The target is a PAAR domain-containing protein from Pseudomonadota, possibly one domain of a longer chain.
Target sequence: MATRYYITLGASTTAGGTVTSASSLLALDGVKVALEGDQVSCPVCGTTGIIGLDGPRLPARHDGRQYALDGDLCLCRCDPPPRLVAVQHLCGQ
The binder is a nanobody of 121 residues.
Starting binder sequence: QVQLVESGGGLVQAGGSLRLSCAASGFTFEIASEHWYRQAPGKEREWVAAIIVGGGHTHYADSVKGRFTISRDNAKNTVYLQMNSLKPEDTAVYYCNVVVEVSTRRFEEYWGQGTQVTVSS

Structure prediction before any mutation:
């Protein structure tokens, strides 16, 4: 049962993308945690995608949106969607 | 243990070429992607190029497209960045980055120490 770590503003994707918005009120060392629907740039396809959820998680929400976790999707024009990569390994679910 | 060792940096005149290498060892997980990034003094790190798992699909930042080529030698487990037609704005520390899937929906990234590229006019 491996911890899935929270995705924070500035996190990478498997396609070299970057999480560019983080809409939650939760911060880890001053860096906000992202939610589903937050923006992710993707240099491979050249579009801005949004965070899509993949896999089970705790039901916690902010503004009706669940927290983004390691391995969640960058829903851009890439097929398959790139995966989000957590940059911190202190907090997760 | 995972190690990434960059080499091939140096000082070169504008219009010149360099070839960077990133030798990878100690990986026991499926590689998802391999990247080059760079960081100039006083600037944020920027993505330069990628090889995405599943057949060596390569991608480049607009600023380097047509001048830089990323490639991989599977036998040596080494990633290269061939940099041609270098410009002073290419001056930066170049970093190798590897992303692996360590388990279902669990990714880790590893970085090399960086290699300095300086392009004089």

Numbering runs sequentially along each chain, not by an antibody scheme. The structures and the binding outcomes below are computed, not measured: a model generated each interface and a scoring model predicted its effect on binding.

The site on the target is a mix of loops and short strands. Target T14 and A15 sit near P43 and V44, forming a small, mostly uncharged surface. Further along lie R4 and the D54 to P56 loop, then D70 and G71, and finally the stretch from R83 to V87.

In the starting binder, CDR1 reached T14: the side chains of S33 and H35 each hydrogen-bonded to its backbone, and H35 also rested against A15. Framework W47 covered G16 and P43, and H59 in CDR2 touched V44. CDR3 did much of the rest. R105 formed a salt bridge with D54 and lay against R4 and G55, R106 met T3 and Y5, F107 covered T14, G71, R83 and V85, and E109 leaned on V85.

## Variant 1: H59D + F107R

Two positions changed together. H59, in CDR2, touched V44 of the target. F107, in CDR3, lay across T14, G71, R83 and V85, while its backbone hydrogen-bonded to D70. Binding of this binder to the target, given H59D + F107R, was predicted to drop, so the starting design stayed the best design so far. The model gave no reliable placement for either new side chain. Aspartate offers little to a greasy valine, and arginine brings positive charge towards R83, which may have contributed, but the pair cannot be separated.

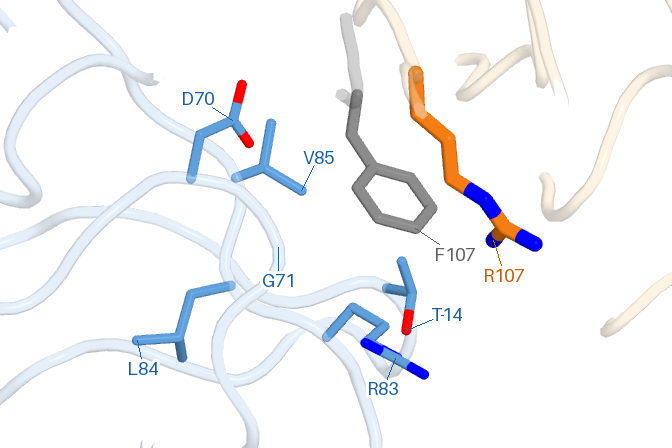
F107R laid onto the earlier design's pose, with the old side chain in gray, the new one in orange and target residues T14, D70, G71, R83, L84 and V85 in blue. Only one of the repeated predictions is pictured each time, with dashes for its possible hydrogen bonds; the text follows the consensus of the predictions, so the two can differ.

## Variant 2: F107Y

This mutation took the same CDR3 phenylalanine, with its contacts to T14, G71, R83 and V85 and its backbone bond to D70, and added a hydroxyl to the ring. F107Y on the target: a probable improvement, and a large one by prediction. It became the best design so far. Y107 kept every contact F107 had made. Elsewhere, W47 now also reached V44 and R106 reached A2. Tyrosine keeps the aromatic face and adds polarity, which may suit a site that mixes greasy and charged groups, though the contacts at 107 itself do not explain so large a gain.

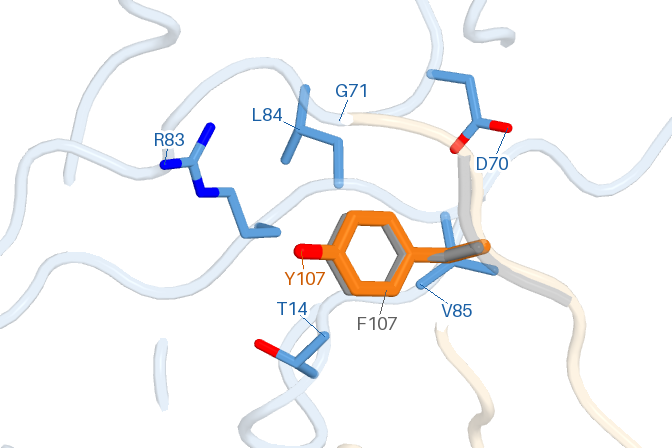
F107Y, with target residues T14, D70, G71, R83, L84 and V85.

## Variant 3: R105K

R105 sat in CDR3 beside the D54 loop. It made a salt bridge with D54 and lay against R4, D54 and G55, despite sharing its positive charge with R4. The mutation kept the charge and changed the shape. R105K against the best design so far was predicted to be far worse, and it was not carried forward. K105 had no dependable position in the model. Lysine lacks arginine's broad, flat end group, so charge alone was probably not enough here.

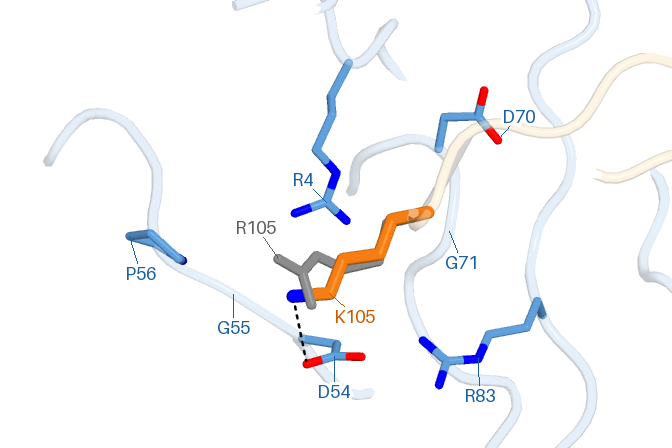
R105K, with target residues R4, D54, G55, P56, D70, G71 and R83.

## Variant 4: R105Y + Y107R

This variant changed both CDR3 positions at once. R105 held its salt bridge with D54 and its contacts with R4 and G55; Y107 covered T14, G71, R83 and V85, with its backbone bonded to D70. Should R105Y + Y107R be made, recognition of the target was predicted to improve, and the pair became the best design so far. Y105 lay against R4, D54, G55 and P56. R107 kept the backbone bond to D70 and touched R83 and V85, but gave up T14 and G71. R106 regained Y5 while losing A2 and its bond to the T3 backbone. The ring at 105 may have made up for the lost salt bridge by covering more of the loop, but this variant alone cannot divide the credit.

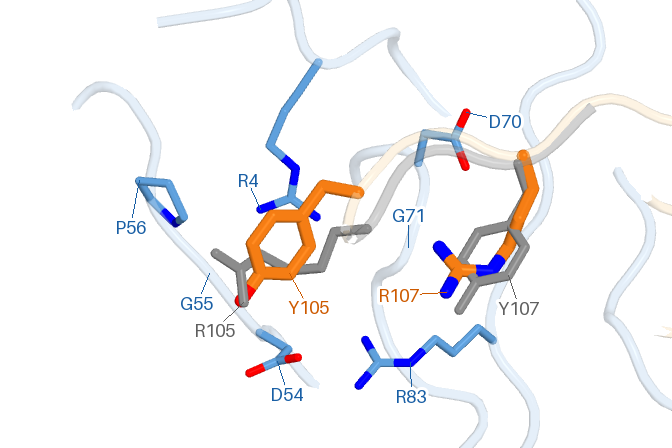
R105Y + Y107R, with target residues R4, D54, G55, P56, D70, G71 and R83.

## Variant 5: Y105R

This mutation put arginine back at 105 while R107 stayed in place. Y105 had been covering R4, D54, G55 and P56. Binding of this binder to the target, given Y105R, was predicted to drop sharply, and Y105 was kept. No trustworthy pose emerged for R105. With R107 already present, a second arginine crowds more positive charge near R4 and R83, a likely part of the cost. It also isolates one point: once R107 is there, tyrosine is strongly preferred to arginine at 105.

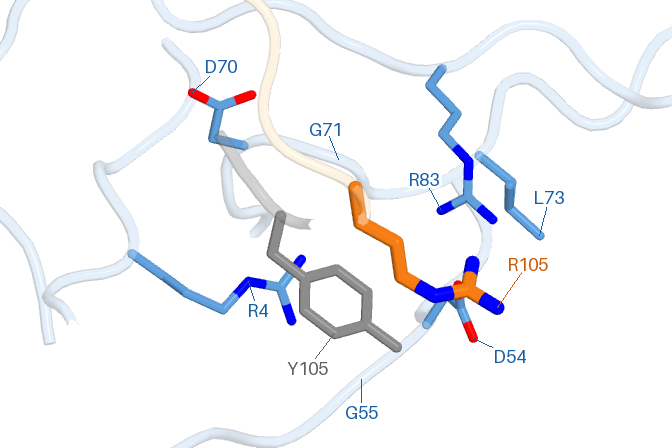
Y105R laid onto the earlier design's pose, with target residues R4, D54, G55, D70, G71, L73 and R83.

## Variant 6: Y105D

The same tyrosine, in contact with R4, D54, G55 and P56, was replaced by a short, negatively charged residue. Y105D on the target: a probable impairment, predicted to be large. The best design so far did not change. The model could not place D105 with confidence. Aspartate might have been drawn to R4, but it would also face the like charge of D54, and it has no ring to spread over G55 and P56.

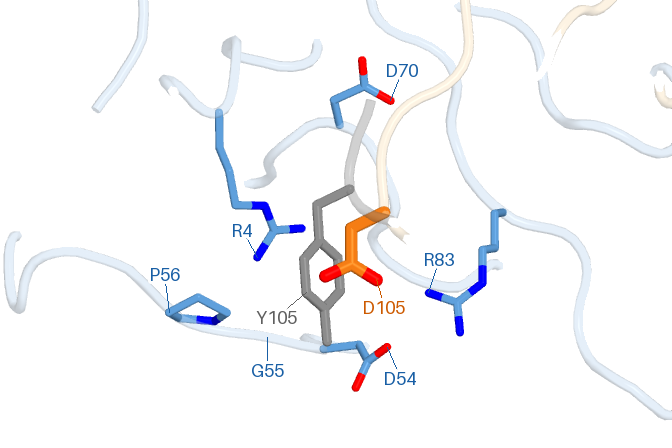
Y105D laid onto the earlier design's pose, with target residues R4, D54, G55, P56, D70 and R83.

## Variant 7: Y105R + E108S

Arginine came back at 105, this time with a second mutation in CDR3. Y105 held the R4 and D54 to P56 surface; E108 made only slight contact with V85 and H89. Y105R + E108S against the best design so far was predicted to be far worse, and neither mutation was kept. Neither new side chain settled into a credible pose. Y105R had already been predicted to be far worse alone, so the serine evidently did not rescue it; what E108S does by itself remains unknown.

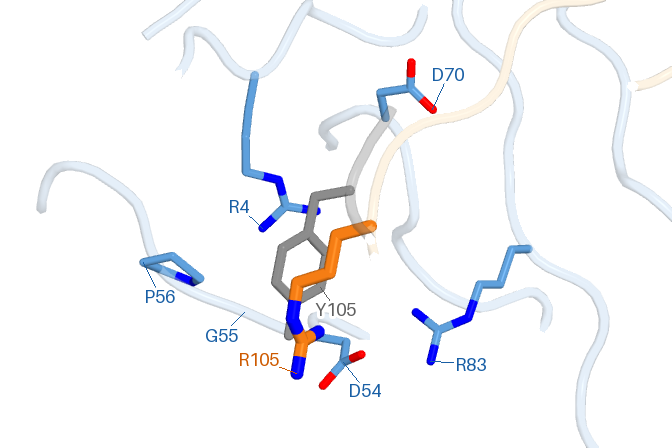
Y105R laid onto the earlier design's pose, with target residues R4, D54, G55, P56, D70 and R83.

## Variant 8: H35Y

H35 lies in CDR1. Its side chain hydrogen-bonded to the backbone of T14 and rested against A15. The mutation swapped it for a larger aromatic residue that can still hydrogen-bond. Should H35Y be made, recognition of the target was predicted to deteriorate badly, and H35 stayed. Y35 had no secure placement. Tyrosine's extra bulk is a plausible cause, since polarity was not lost.

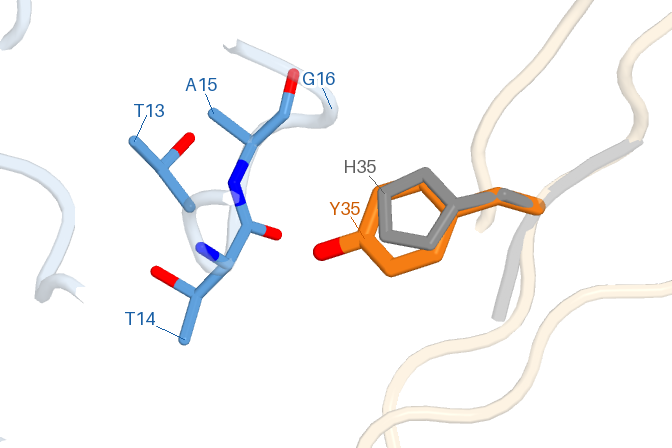
H35Y laid onto the earlier design's pose, with target residues T13, T14, A15 and G16.

## Variant 9: Y105V

Here the ring that touched R4, D54, G55 and P56 gave way to a small, greasy side chain. Binding of this binder to the target, given Y105V, was predicted to drop by a large margin, leaving the best design so far as it was. V105 could not be positioned reliably. Valine is hydrophobic but much smaller than tyrosine and has no polar group, so it probably covers too little of this partly charged surface.

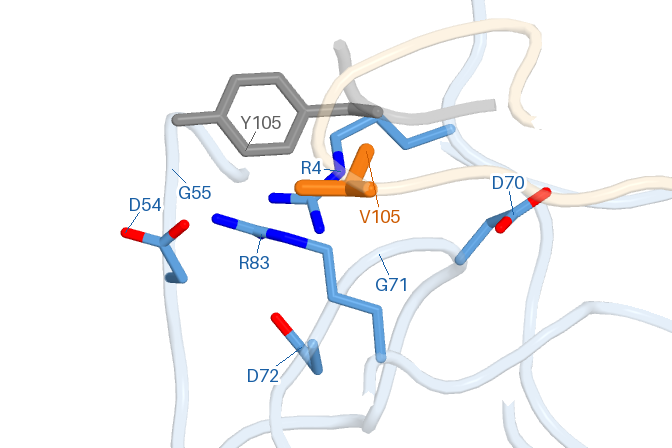
Y105V laid onto the earlier design's pose, with target residues R4, D54, G55, D70, G71, D72 and R83.

## Variant 10: Y105N + E108Y

This variant placed a small polar residue at 105 and moved a tyrosine to 108. As before, Y105 covered R4, D54, G55 and P56, and E108 only grazed V85 and H89. Y105N + E108Y on the target: a probable impairment, again predicted to be large, and the previous sequence was retained. The model was unsure of both new side chains. Asparagine is polar but lacks the ring, which may matter most, though the mutation at 108 could also have contributed.

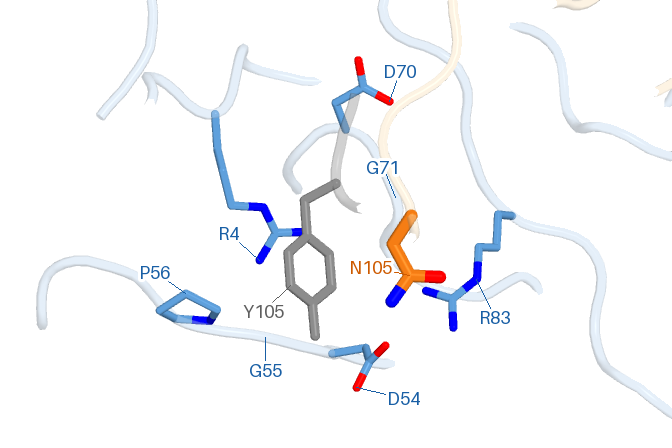
Y105N laid onto the earlier design's pose, with target residues R4, D54, G55, P56, D70, G71 and R83.

## Variant 11: S33T

S33, in CDR1, used its side chain to hydrogen-bond to the T14 backbone. Threonine keeps the hydroxyl and adds one methyl group. S33T against the best design so far was predicted to be far worse, so serine remained. T33 was left without a convincing pose. Because the hydroxyl is still present, the added bulk is the likelier problem.

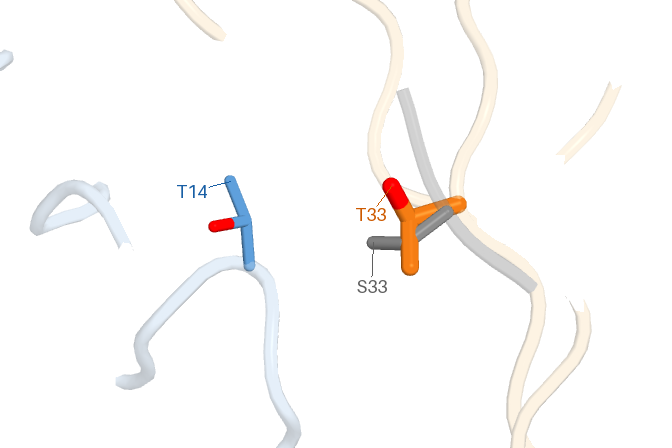
S33T laid onto the earlier design's pose, with target residue T14.

## Variant 12: S33T + H35L

Both CDR1 residues that bonded to the T14 backbone changed together; H35 also touched A15. Should S33T + H35L be made, recognition of the target was predicted to deteriorate severely, and both original residues were kept. Neither replacement could be placed with assurance. Leucine cannot make a side-chain hydrogen bond, a probable loss at 35, but S33T had been predicted to be far worse alone, so the share owed to leucine is unclear.

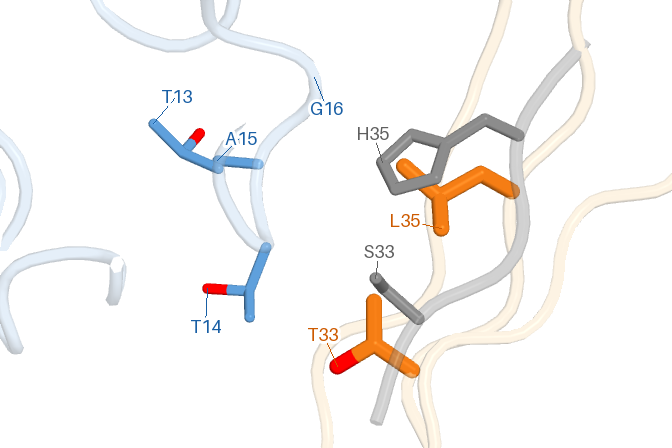
S33T + H35L, with target residues T13, T14, A15 and G16.

## Variant 13: S33D

The serine that bonded to the T14 backbone was now exchanged for a charged residue. Binding of this binder to the target, given S33D, was predicted to drop steeply, and S33 held its place. D33 had no well-supported pose. Aspartate is larger than serine and carries a negative charge into a spot where the binder had used a small neutral group; either could be to blame.

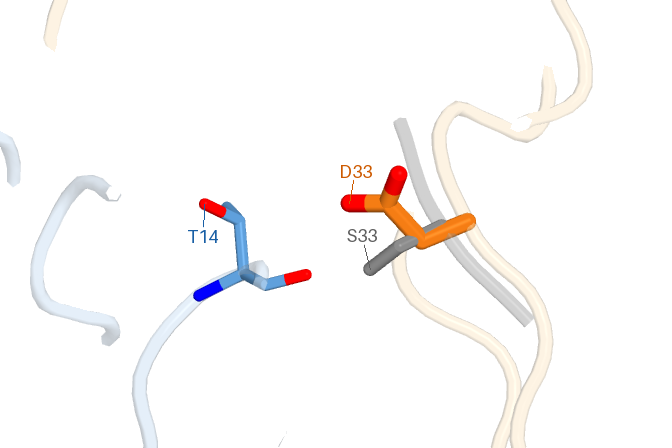
S33D laid onto the earlier design's pose, with target residue T14.

## Variant 14: V99I

V99 sits at the start of CDR3 and made only faint contact with T14 and V85. The mutation lengthened this greasy side chain by one carbon. V99I on the target: a probable improvement by prediction, and it became the best design so far. I99 rested firmly against both T14 and V85, while E109 lost its contact with V85. The larger hydrophobic side chain probably filled space that valine had left open.

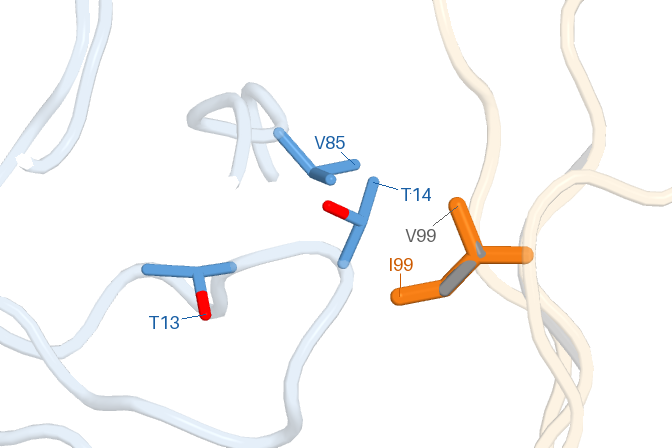
V99I, with target residues T13, T14 and V85.

## Variant 15: S33T + R106Y

Threonine returned at 33, in place of the serine bonded to the T14 backbone, and R106, the CDR3 arginine lying against Y5, became tyrosine. S33T + R106Y against the best design so far was predicted to be worse, and neither mutation was carried forward. This time the new contacts could be read. Y106 touched H89 as well as Y5, Y105 gained a hydrogen bond to D54, and R107 formed a salt bridge with D70. Against that, T33 had only a weak touch on T14, and I52 lost A15. The weakened CDR1 contact may have outweighed the gains, but the contacts do not settle it, and R106Y was not tested alone.

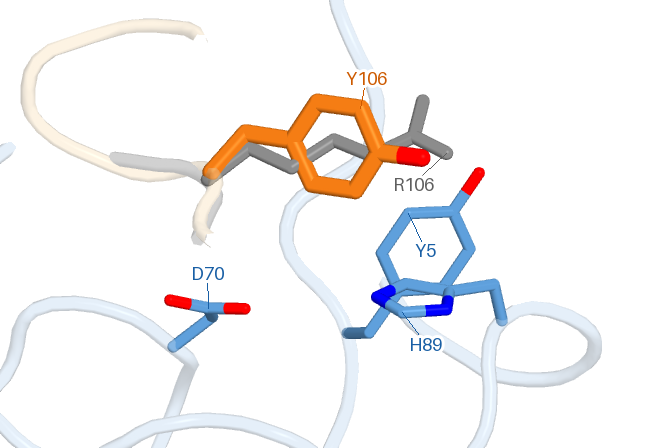
R106Y, with target residues Y5, D70 and H89.

## Variant 16: H59L + Y105D

H59 touched V44 from CDR2, and Y105 covered R4, D54, G55 and P56. Should H59L + Y105D be made, recognition of the target was predicted to deteriorate greatly, and the best design so far stood. Both side chains lacked a dependable position. Y105D had been predicted to be far worse alone in the earlier background, so it may account for much of this; whether leucine suits V44 cannot be told.

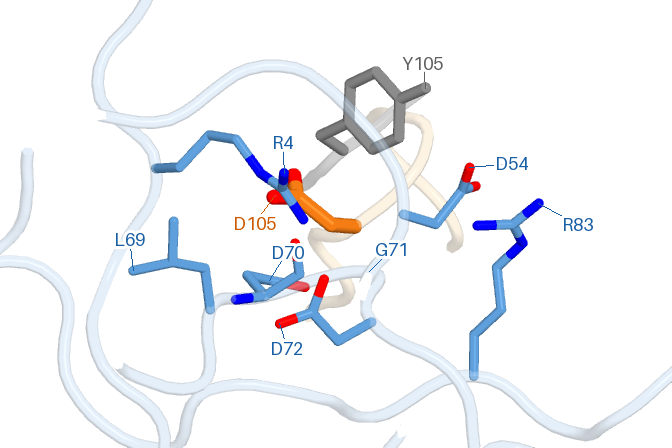
Y105D laid onto the earlier design's pose, with target residues R4, D54, L69, D70, G71, D72 and R83.

## Variant 17: H35Q + Y105N

This variant altered both ends of the interface: H35, bonded to the T14 backbone and resting on A15, and Y105, spread over R4 and the D54 to P56 loop. Binding of this binder to the target, given H35Q + Y105N, was predicted to drop heavily, and neither mutation was kept. The model offered no firm pose for either. Both replacements are polar but lack a ring, which may be the shared weakness, though their effects cannot be separated.

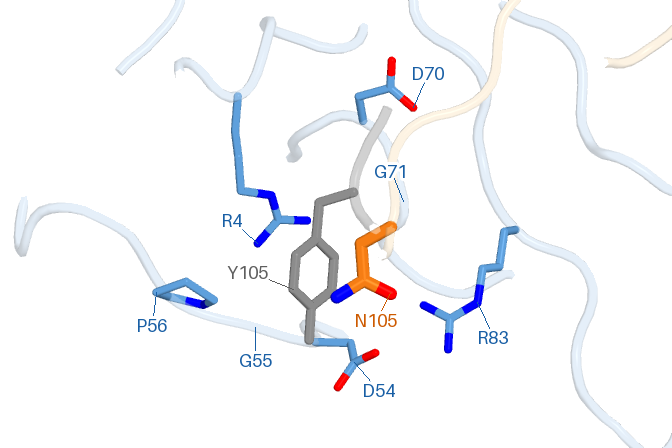
Y105N laid onto the earlier design's pose, with target residues R4, D54, G55, P56, D70, G71 and R83.

## The best design and what this target wants

The best design overall was the one reached with V99I. It differs from the start by V99I, R105Y and F107R, and was predicted to bind far better than the start.
Final binder sequence: QVQLVESGGGLVQAGGSLRLSCAASGFTFEIASEHWYRQAPGKEREWVAAIIVGGGHTHYADSVKGRFTISRDNAKNTVYLQMNSLKPEDTAVYYCNVIVEVSTYRREEYWGQGTQVTVSS

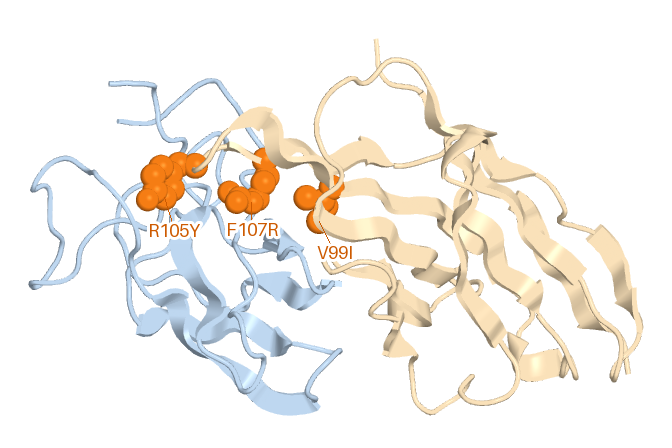
The whole final complex, with the target in pale blue, the binder in pale orange and the side chains that differ from the start shown as orange spheres.

The predictions favor a broad aromatic side chain at 105, lying over target R4, D54, G55 and P56. With R107 in place, arginine, aspartate and valine were each predicted to be far worse alone, and asparagine fared no better in its two combinations. Charge or polarity without the ring did not suffice.

In CDR1, they favor keeping S33 and H35, whose side chains bond to the T14 backbone. Position 33 seems to want something small and neutral: even threonine was costly. At 35, tyrosine was predicted to be far worse alone, while leucine and glutamine were seen only in company, so histidine is the safe choice.

At 99, a larger hydrophobic side chain is favored against T14 and V85. Position 107 is more open. Tyrosine beat phenylalanine there, and arginine worked when it arrived with Y105, keeping the backbone bond to D70 despite the nearby charge of R83. Arginines at both 105 and 107 are best avoided.

H59, R106 and E108 were changed only alongside other mutations, so their preferences remain open. Keeping H59 against V44 and R106 against Y5 is the cautious course, and single mutations there would teach the most next.